The target is a DUF1496 domain-containing protein from Pseudomonadota, and the binder is a small designed protein of 91 residues.

Target sequence: MSDIKVVDAADPAKKTSRRTGPIEDGATVITTEKEIACFWNDEEFASGDRVSSDGKTYECSTGQWVEV
Starting binder sequence: SLKRMKAEMILYKMKDIVENEYPDEYALVAIFTKNGVEVEIFDDNGEVVIIFIYRKGKIYYDDKSPDNPKHKEIFEKMRPLAEEIKKILNN

The two are predicted to dock like this:
């Protein structure tokens, strides 16, 4: 099973990386190899890490939280 | 389609510039969908610093750190490539 960390709602006074919705089927996604950390309420996460907040699950990808 | 393949080649060129000329400074994510193209460039802190969006025949730019000369440098390298995507897709 994937490990998904349940996190508190994003606090605007704390650093939380940008969130984006799920990637549509048939999309081409091109990324550089450098892994950029993601943040949620000042806590650092690595690429591939997953968090859950308010019923949505996000995966860190190149400094962004991508809804999965 | 030939248009989509040509535009994707430009996106790979953008990726190569970031990886070869700015390997420790910036990262790039590009997404090509039926609705358009979005390119985001991140600094080494994970902050989005530049966005290019192609949608419905138009291209939009957002430079989120306009006072940073390094961001201006990479922006000016990417801008002609983003305009080329617009030209390809509007053809």
């Amino acid at each position: 099973m994937s490990d998904i960390k349940v996190v508190d709602a994003a606090d605007p006074a704390k650093k939380t990386s940008r969130r984006t919705g799920p990637i549509e089927d048939g999309a081409t996604v091109i990324t550089t190899e450098k892994e950029i950390a993601c943040f949620w309420n000042d806590e650092e996460f690595a690429s591939g890490d997953r968090v859950s907040s308010d019923g949505k699950t996000y995966e860190c990808s190149t400094g962004q939280w991508v809804e999965v | 389609s030939l248009k989509r393949m040509k535009a994707e080649m430009i996106l790979y060129k953008m990726k190569d510039i970031v990886e070869n000329e700015y390997p420790d400074e910036y990262a790039l994510v590009a997404i090509f969908t039926k609705n358009g193209v979005e390119v985001e460039i991140f600094d080494d802190n994970g902050e989005v610093v530049i966005i290019f969006i192609y949608r419905k025949g138009k291209i939009y730019y957002d430079d989120k750190s306009p006072d940073n000369p390094k961001h201006k440098e990479i922006f000016e390298k990417m801008r002609p490539l983003a305009e080329e995507i617009k030209k390809i897709l509007n053809n």

In the starting design, the binder's strand 1 lies alongside the target stretch T28 to T32. Binder residues L28, A30 and F32 pair backbone to backbone with the target's T32, I30 and T28. Next to this, the binder's helix 1 sets L11 and Y12 against the target's I30, while R4 and E8 hydrogen-bond to T28. Strand 2 brings in acids: the binder's E38 and E40 form salt bridges with the target's R18, and F42 covers T62 and Q64. In a nearby loop, the binder's E47 pairs with the target's K15.

Both the structures and the verdicts on binding come from computation, and nothing here has been measured. Each trial changes the incumbent, the best design so far, and replaces it only if the new version is predicted to bind better.

Trial 1. What happens with V29F + S65E? The binder's V29, in strand 1, rests against the target's T31 and T62. S65 sits in a loop and has no lasting contact with the target.

Result: the pair scores level with the incumbent, which stays. F29 still covers T31 and T62 and now reaches the target's V29 as well, while E65 touches nothing lasting. The larger aromatic ring offers more greasy surface, but the contacts don't explain why that brings no predicted gain.

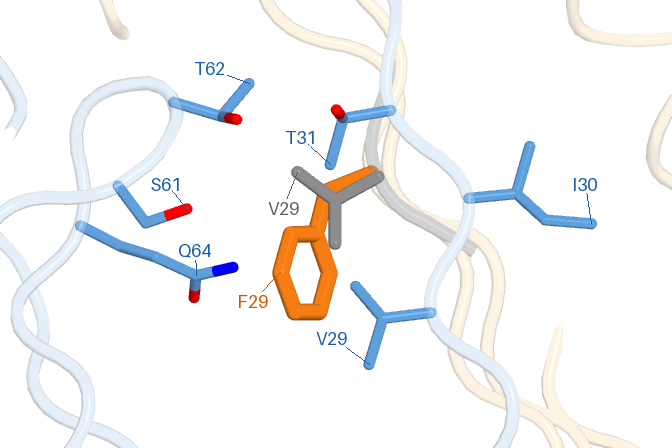
V29F, with the old side chain in gray, the new one in orange and target residues, including T31 and T62, in blue. Throughout, dashed lines are the polar contacts of just the one model drawn; the description keeps to bonds found in a majority of the models.

Trial 2. What if V29F returns with three other mutations, as V29F + F32I + E40N + I50Y? The binder's V29 touches T31 and T62, as before. F32 pairs through its backbone with the target's T28, E40 bridges to R18 and hydrogen-bonds to Q64, and I50, in strand 3, has no lasting contact.

Result: this version is predicted to bind better and becomes the incumbent. F29 now spreads over the target's V29, T31, T62, Q64 and V66, and I32 keeps the backbone pairing while its side chain meets T28. N40 only grazes R18 and Q64, the salt bridge from the binder's E38 to R18 is gone, and Y50 finds no lasting partner. Wider greasy contact may outweigh the lost charge pairs, but the mutations came together, so none can claim the credit.

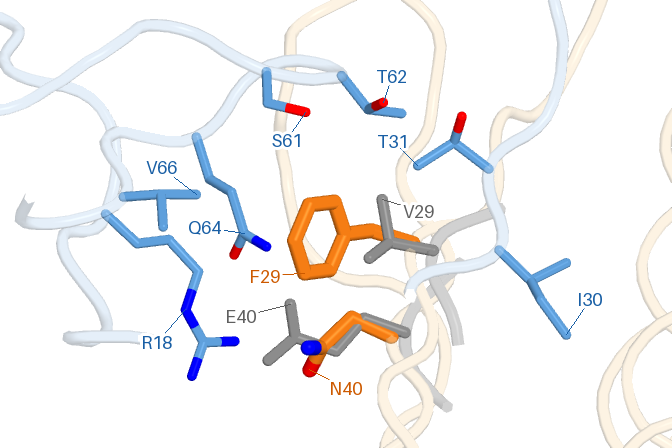
V29F and E40N beside the target's R18, T31, T62, Q64 and V66.

Trial 3. Does a small polar group help in the middle of strand 1, with A30S? The binder's A30 pairs backbone to backbone with the target's I30.

Result: the binding prediction is essentially unchanged, and the incumbent stays. S30 keeps the pairing, and its side chain adds a hydrogen bond to the backbone of I30. Probably the strand pairing already does most of the work here, so one more polar contact adds little.

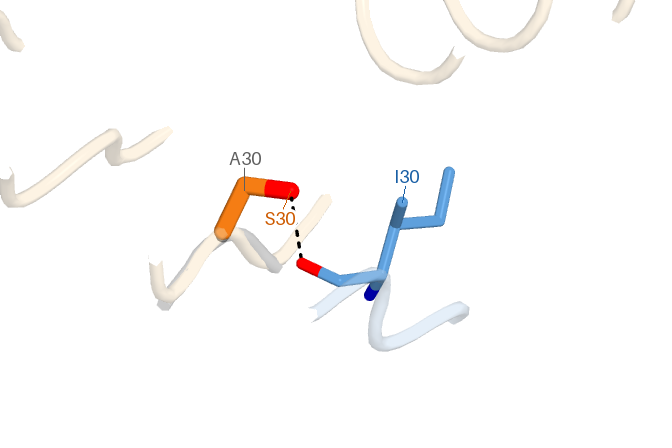
A30S facing the target's I30.

Trial 4. How does the interface take E8D + F29W + N35D + N40S? In the incumbent, the binder's E8 hydrogen-bonds to T28 and rests against it, and F29 covers V29, T31, T62, Q64 and V66. N35, in a loop, hydrogen-bonds to the target's E24, and N40 brushes R18 and Q64.

Result: the design comes out about even, so the incumbent stays. D8 makes only light contact with T28 and I30, W29 still covers most of what F29 did, D35 puts a negative charge near the negative E24, and S40 just grazes R18. Elsewhere, the binder's K34 forms a salt bridge with E24, and E38 regains its bridge to R18. These gains in charge pairing may offset the losses.

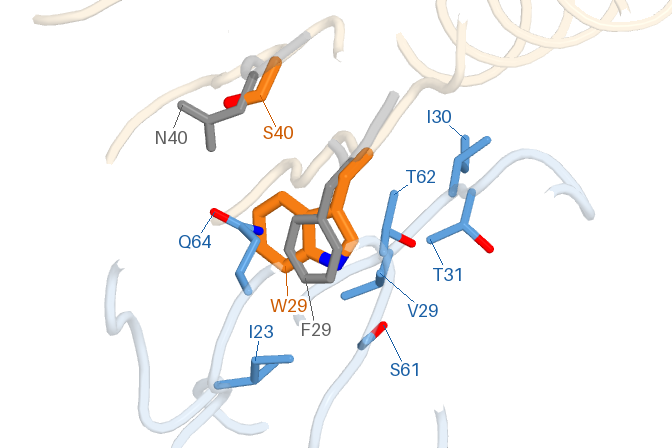
F29W and N40S near the target's V29, T31, T62 and Q64.

Trial 5. What does F29V + I32Q + N35D + F52L do? The binder's F29 spreads over V29, T31, T62, Q64 and V66, I32 pairs with T28 and touches it, and N35 hydrogen-bonds to E24. F52, in strand 3, has no lasting contact.

Result: there is no real change in predicted binding, and the incumbent stays. The smaller V29 covers only the target's T31 and T62, Q32 keeps just the backbone pairing, D35 again sits near E24 with a charge of the same sign, and L52 touches nothing lasting. The binder's R4 loses its hydrogen bond to T28, but N40 gains one to R18 and D44 forms a salt bridge with the target's K34. New polar contacts may make up for the lost greasy ones.

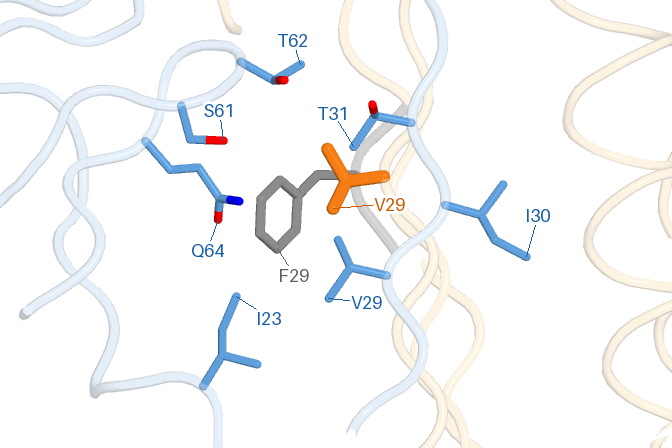
F29V near the target's V29, T31, T62 and Q64.

Trial 6. Does one basic residue serve as well as another, with K15R? The binder's K15, in helix 1, lies against the target's I30, T31 and T32.

Result: K15R scores on a par with the incumbent, which stays. R15 rests against the same target residues, and the binder's E38 forms a salt bridge with R18. Since both side chains are long and positively charged, they probably do much the same job.

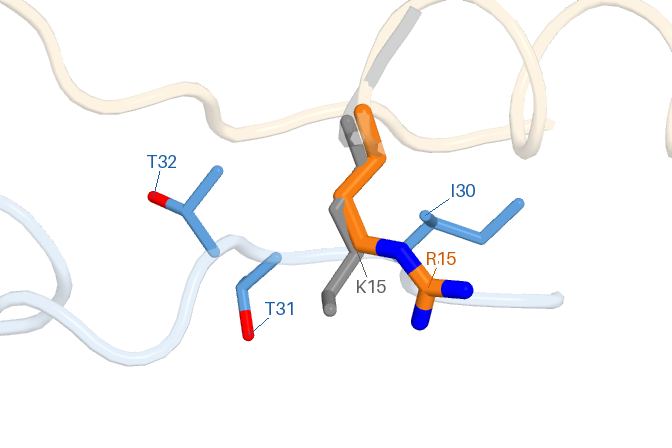
K15R lying against the target's I30, T31 and T32.

Trial 7. What follows from F29Y + D44R? The binder's F29 covers V29, T31, T62, Q64 and V66. D44, in a loop, lightly touches the target's K34.

Result: predicted binding holds steady, and so does the incumbent. Y29 keeps the contacts with V29, T31, T62 and Q64. R44 sets a positive charge near the positive K34, an unfavorable match, yet E38 and N40 both gain polar contacts with R18, which may balance it.

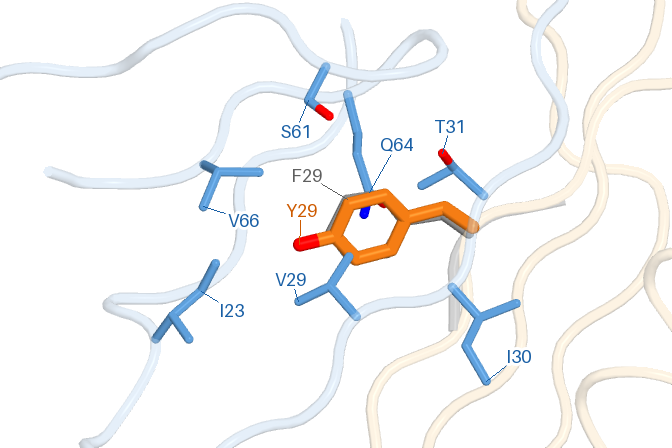
F29Y near the target's V29, T31, Q64 and V66.

Trial 8. What does A7V + E47D change? The binder's A7, in helix 1, has no lasting contact with the target, and in the incumbent neither does E47, in its loop.

Result: the pair is predicted to boost binding and becomes the incumbent. V7 still touches nothing lasting, but D47 forms a salt bridge with the target's K15. The binder's L28 now rests against I30, and E38 reaches both R18 and Q64. Opposite charges meeting at K15 may contribute, though the two mutations aren't separated.

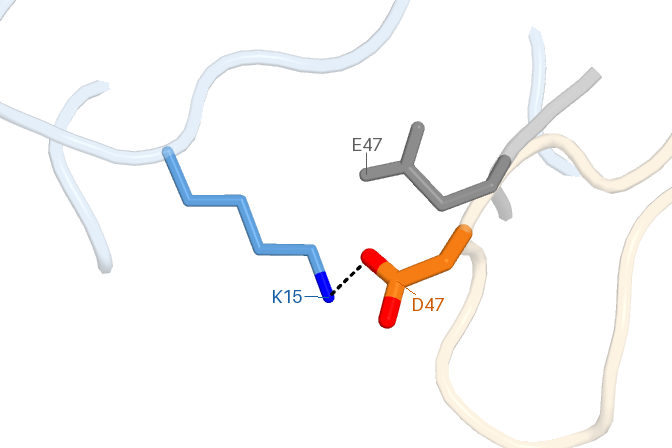
E47D and the target's K15.

Trial 9. Can a charge replace a greasy residue in helix 1, with L11K + Y26A? The binder's L11 rests against the target's I30. Y26, in a loop, makes slight contact with K34.

Result: the double mutant is predicted to bind worse, and the incumbent stays. K11 still touches I30 and hydrogen-bonds to the backbone of T28, while A26 keeps only a slight touch on K34. Contacts fade elsewhere, including L28 against I30 and N40's hydrogen bond to R18. A charged lysine probably suits greasy I30 less well than leucine does, but Y26A may share the blame.

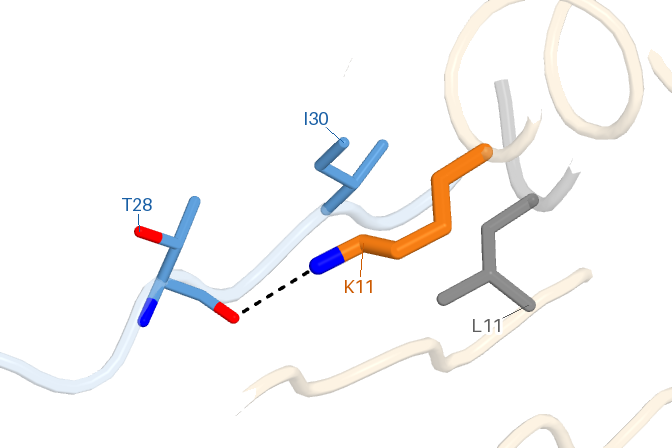
L11K near the target's T28 and I30.

Trial 10. Is a large aromatic residue needed in strand 2? The mutations are F42S + S65E. The binder's F42 rests against the target's I36, T62 and G63, and S65 has no lasting contact.

Result: this version scores above the incumbent and takes its place. S42 touches I36, T62 and G63 only lightly, and E65 meets nothing lasting. The binder's N40 now rests against Q64, but hydrogen bonds from E38 to Q64 and from N40 to R18 are lost. The contacts don't account for the gain, and the two mutations aren't separated.

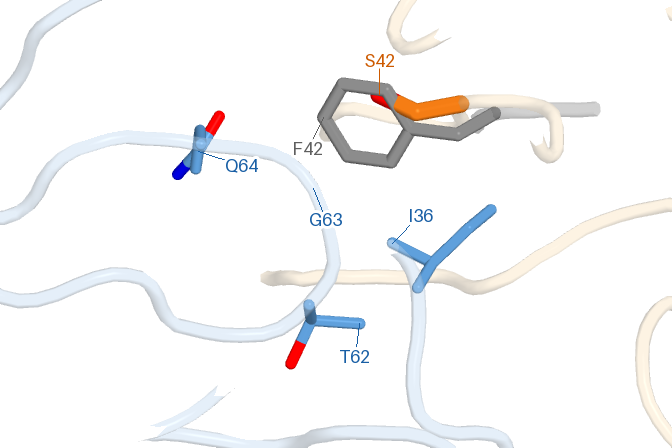
F42S beside the target's I36, T62, G63 and Q64.

Trial 11. Does the side chain matter at N45Y? The binder's N45, in a loop, uses its backbone to hydrogen-bond to the target's K15.

Result: the mutation makes no appreciable difference, and the incumbent stays. Y45 makes the same backbone hydrogen bond to K15. That contact doesn't depend on the side chain, which probably explains why the swap matters so little.

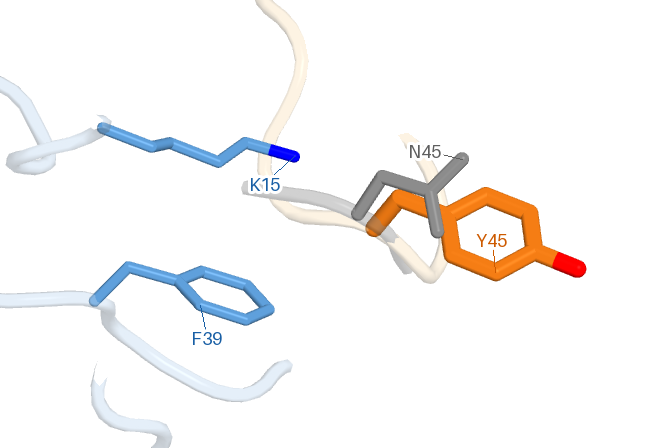
N45Y near the target's K15 and F39.

Trial 12. What if strand 1 gives up a side chain altogether, with A27G? The binder's A27 rests against the target's I36.

Result: A27G, tested alone, is predicted to bind better and becomes the incumbent. G27 makes only slight contact with T32, I36 and T62. Around it, the binder's K15 hydrogen-bonds to the backbone of T31, F29 reaches S61, and E38 hydrogen-bonds to Q64. Glycine is smaller and more flexible, which may let the neighbors settle better.

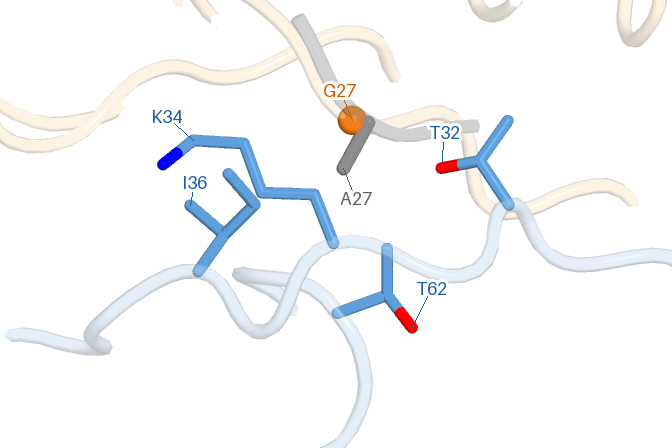
A27G near the target's T32, K34, I36 and T62.

Trial 13. How does I31Q + K64L fare? The binder's I31, in strand 1, rests against the target's I23, A27 and V29. K64, in a loop, has no lasting contact.

Result: the pair is predicted to diminish binding, and the incumbent stays. Q31 hydrogen-bonds to the backbone of E24, and L64 touches nothing lasting. F29 loses S61, E38 loses Q64, and D47 loses its hydrogen bond to the backbone of R18. One mutation makes the surface more polar and the other makes it greasier, and this trial can't say which one hurts.

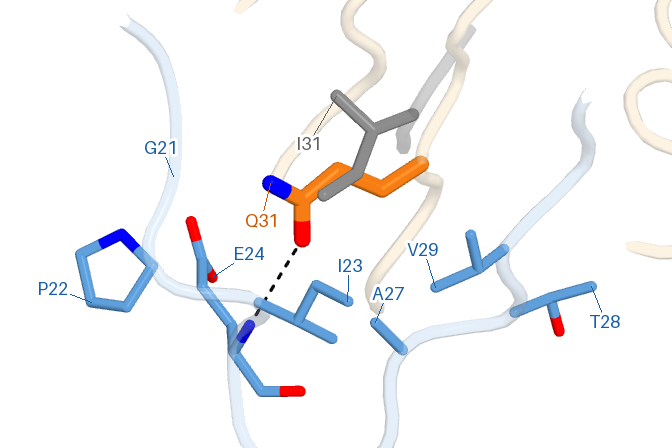
I31Q near the target's I23, E24, A27 and V29.

Trial 14. And I31Q + G36E? The binder's I31 touches I23, A27 and V29, as before. G36, in strand 2, has no lasting contact with the target.

Result: the combination scores below the incumbent, which stays. Q31 makes only light contact with T20, I23, T28 and V29, and E36 touches nothing lasting. E38 gives up its hydrogen bonds to T20 and Q64 for a salt bridge with R18, and D47 switches from the backbone of R18 to a salt bridge with the target's K15. The added negative charge may disturb these neighboring acids, though I31Q could also play a part.

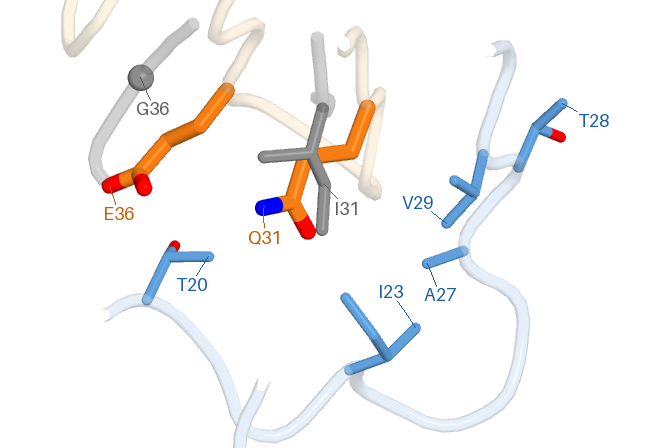
I31Q and G36E, with the target's T20, I23, A27, T28 and V29.

Trial 15. What does G36E do alone? The binder's G36 has no lasting contact with the target.

Result: G36E is predicted to bind worse by itself, and the incumbent stays. E36 touches nothing lasting either, so the effect looks indirect. E38 loses its hydrogen bond to Q64, and D47 loses the one to the backbone of R18. Perhaps this spot needs glycine's small size and flexibility.

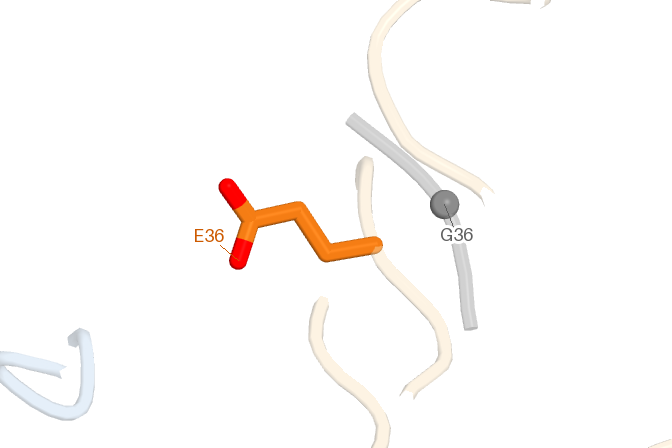
G36E, with no target residue close enough to be drawn.

Trial 16. And I31Q alone? The binder's I31 rests against the target's I23, A27 and V29.

Result: I31Q matches the incumbent, which stays. Q31 hydrogen-bonds to T20 and still touches V29. The new polar contact probably makes up for the greasy ones given up.

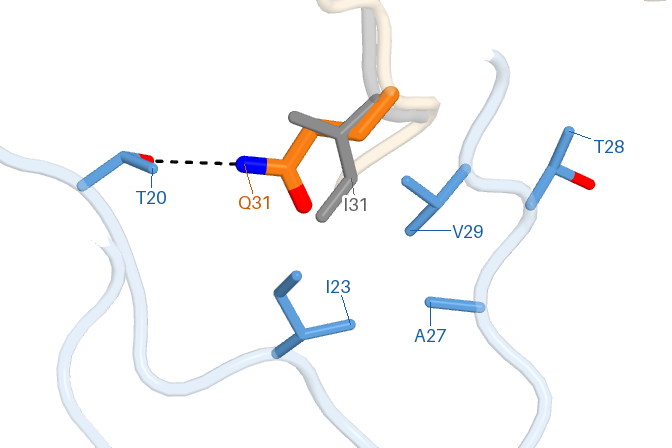
I31Q near the target's T20, I23, A27, T28 and V29.

The best design overall is therefore the incumbent set by A27G in trial 12. It carries A7V, A27G, V29F, F32I, E40N, F42S, E47D, I50Y and S65E, and it is predicted to bind far better than the start.

Final binder sequence: SLKRMKVEMILYKMKDIVENEYPDEYGLFAIITKNGVEVNISDDNGDVVYIFIYRKGKIYYDDKEPDNPKHKEIFEKMRPLAEEIKKILNN

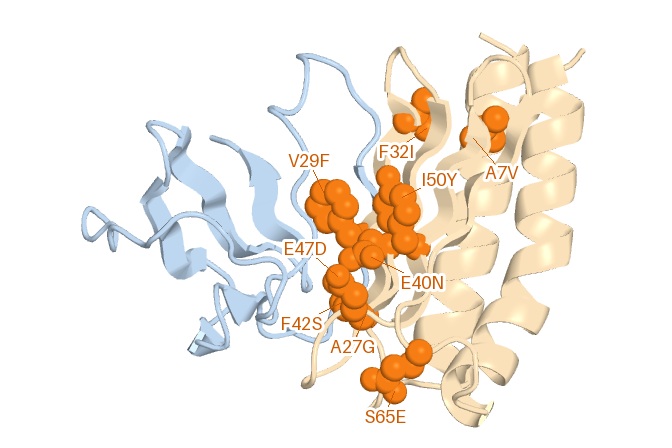
The whole final complex, with the target in pale blue, the binder in pale orange and the side chains changed from the start as orange spheres.

What does this target want from a binder? First, the predictions favor a strand laid along T28 to T32, paired through the backbone of binder positions 28, 30 and 32. Position 30 takes alanine or serine equally well.

Beside that strand, helix 1 needs greasy side chains at 11 and 12 to meet the target's I30. A lysine at 11 is best avoided, though it was tried only together with Y26A. Position 15 wants a long basic side chain, and lysine and arginine do equally well.

Within strand 1, position 27 favors glycine over alanine, the clearest single gain. Position 29 wants a greasy or aromatic side chain over T31, and its exact size seems to matter little: phenylalanine, tryptophan, tyrosine and valine all appear in designs that score about level. Position 31 accepts isoleucine or glutamine.

In strand 2, keep glycine at 36, because glutamate there is predicted to hurt even without touching the target. Serine at 42 belongs to a winning pair, so a large aromatic isn't required, but its own share is unknown.

The target's K15, R18 and K34 offer positive charge, and in the final model the binder's D44 pairs with K34 while D47 and D62 meet R18. Acids suit this side, yet E40N came in with a winning set, so not every acid is needed. Avoid placing more negative charge beside the target's E24. K64L also calls for caution, since it appears only in a losing pair whose other mutation is harmless alone.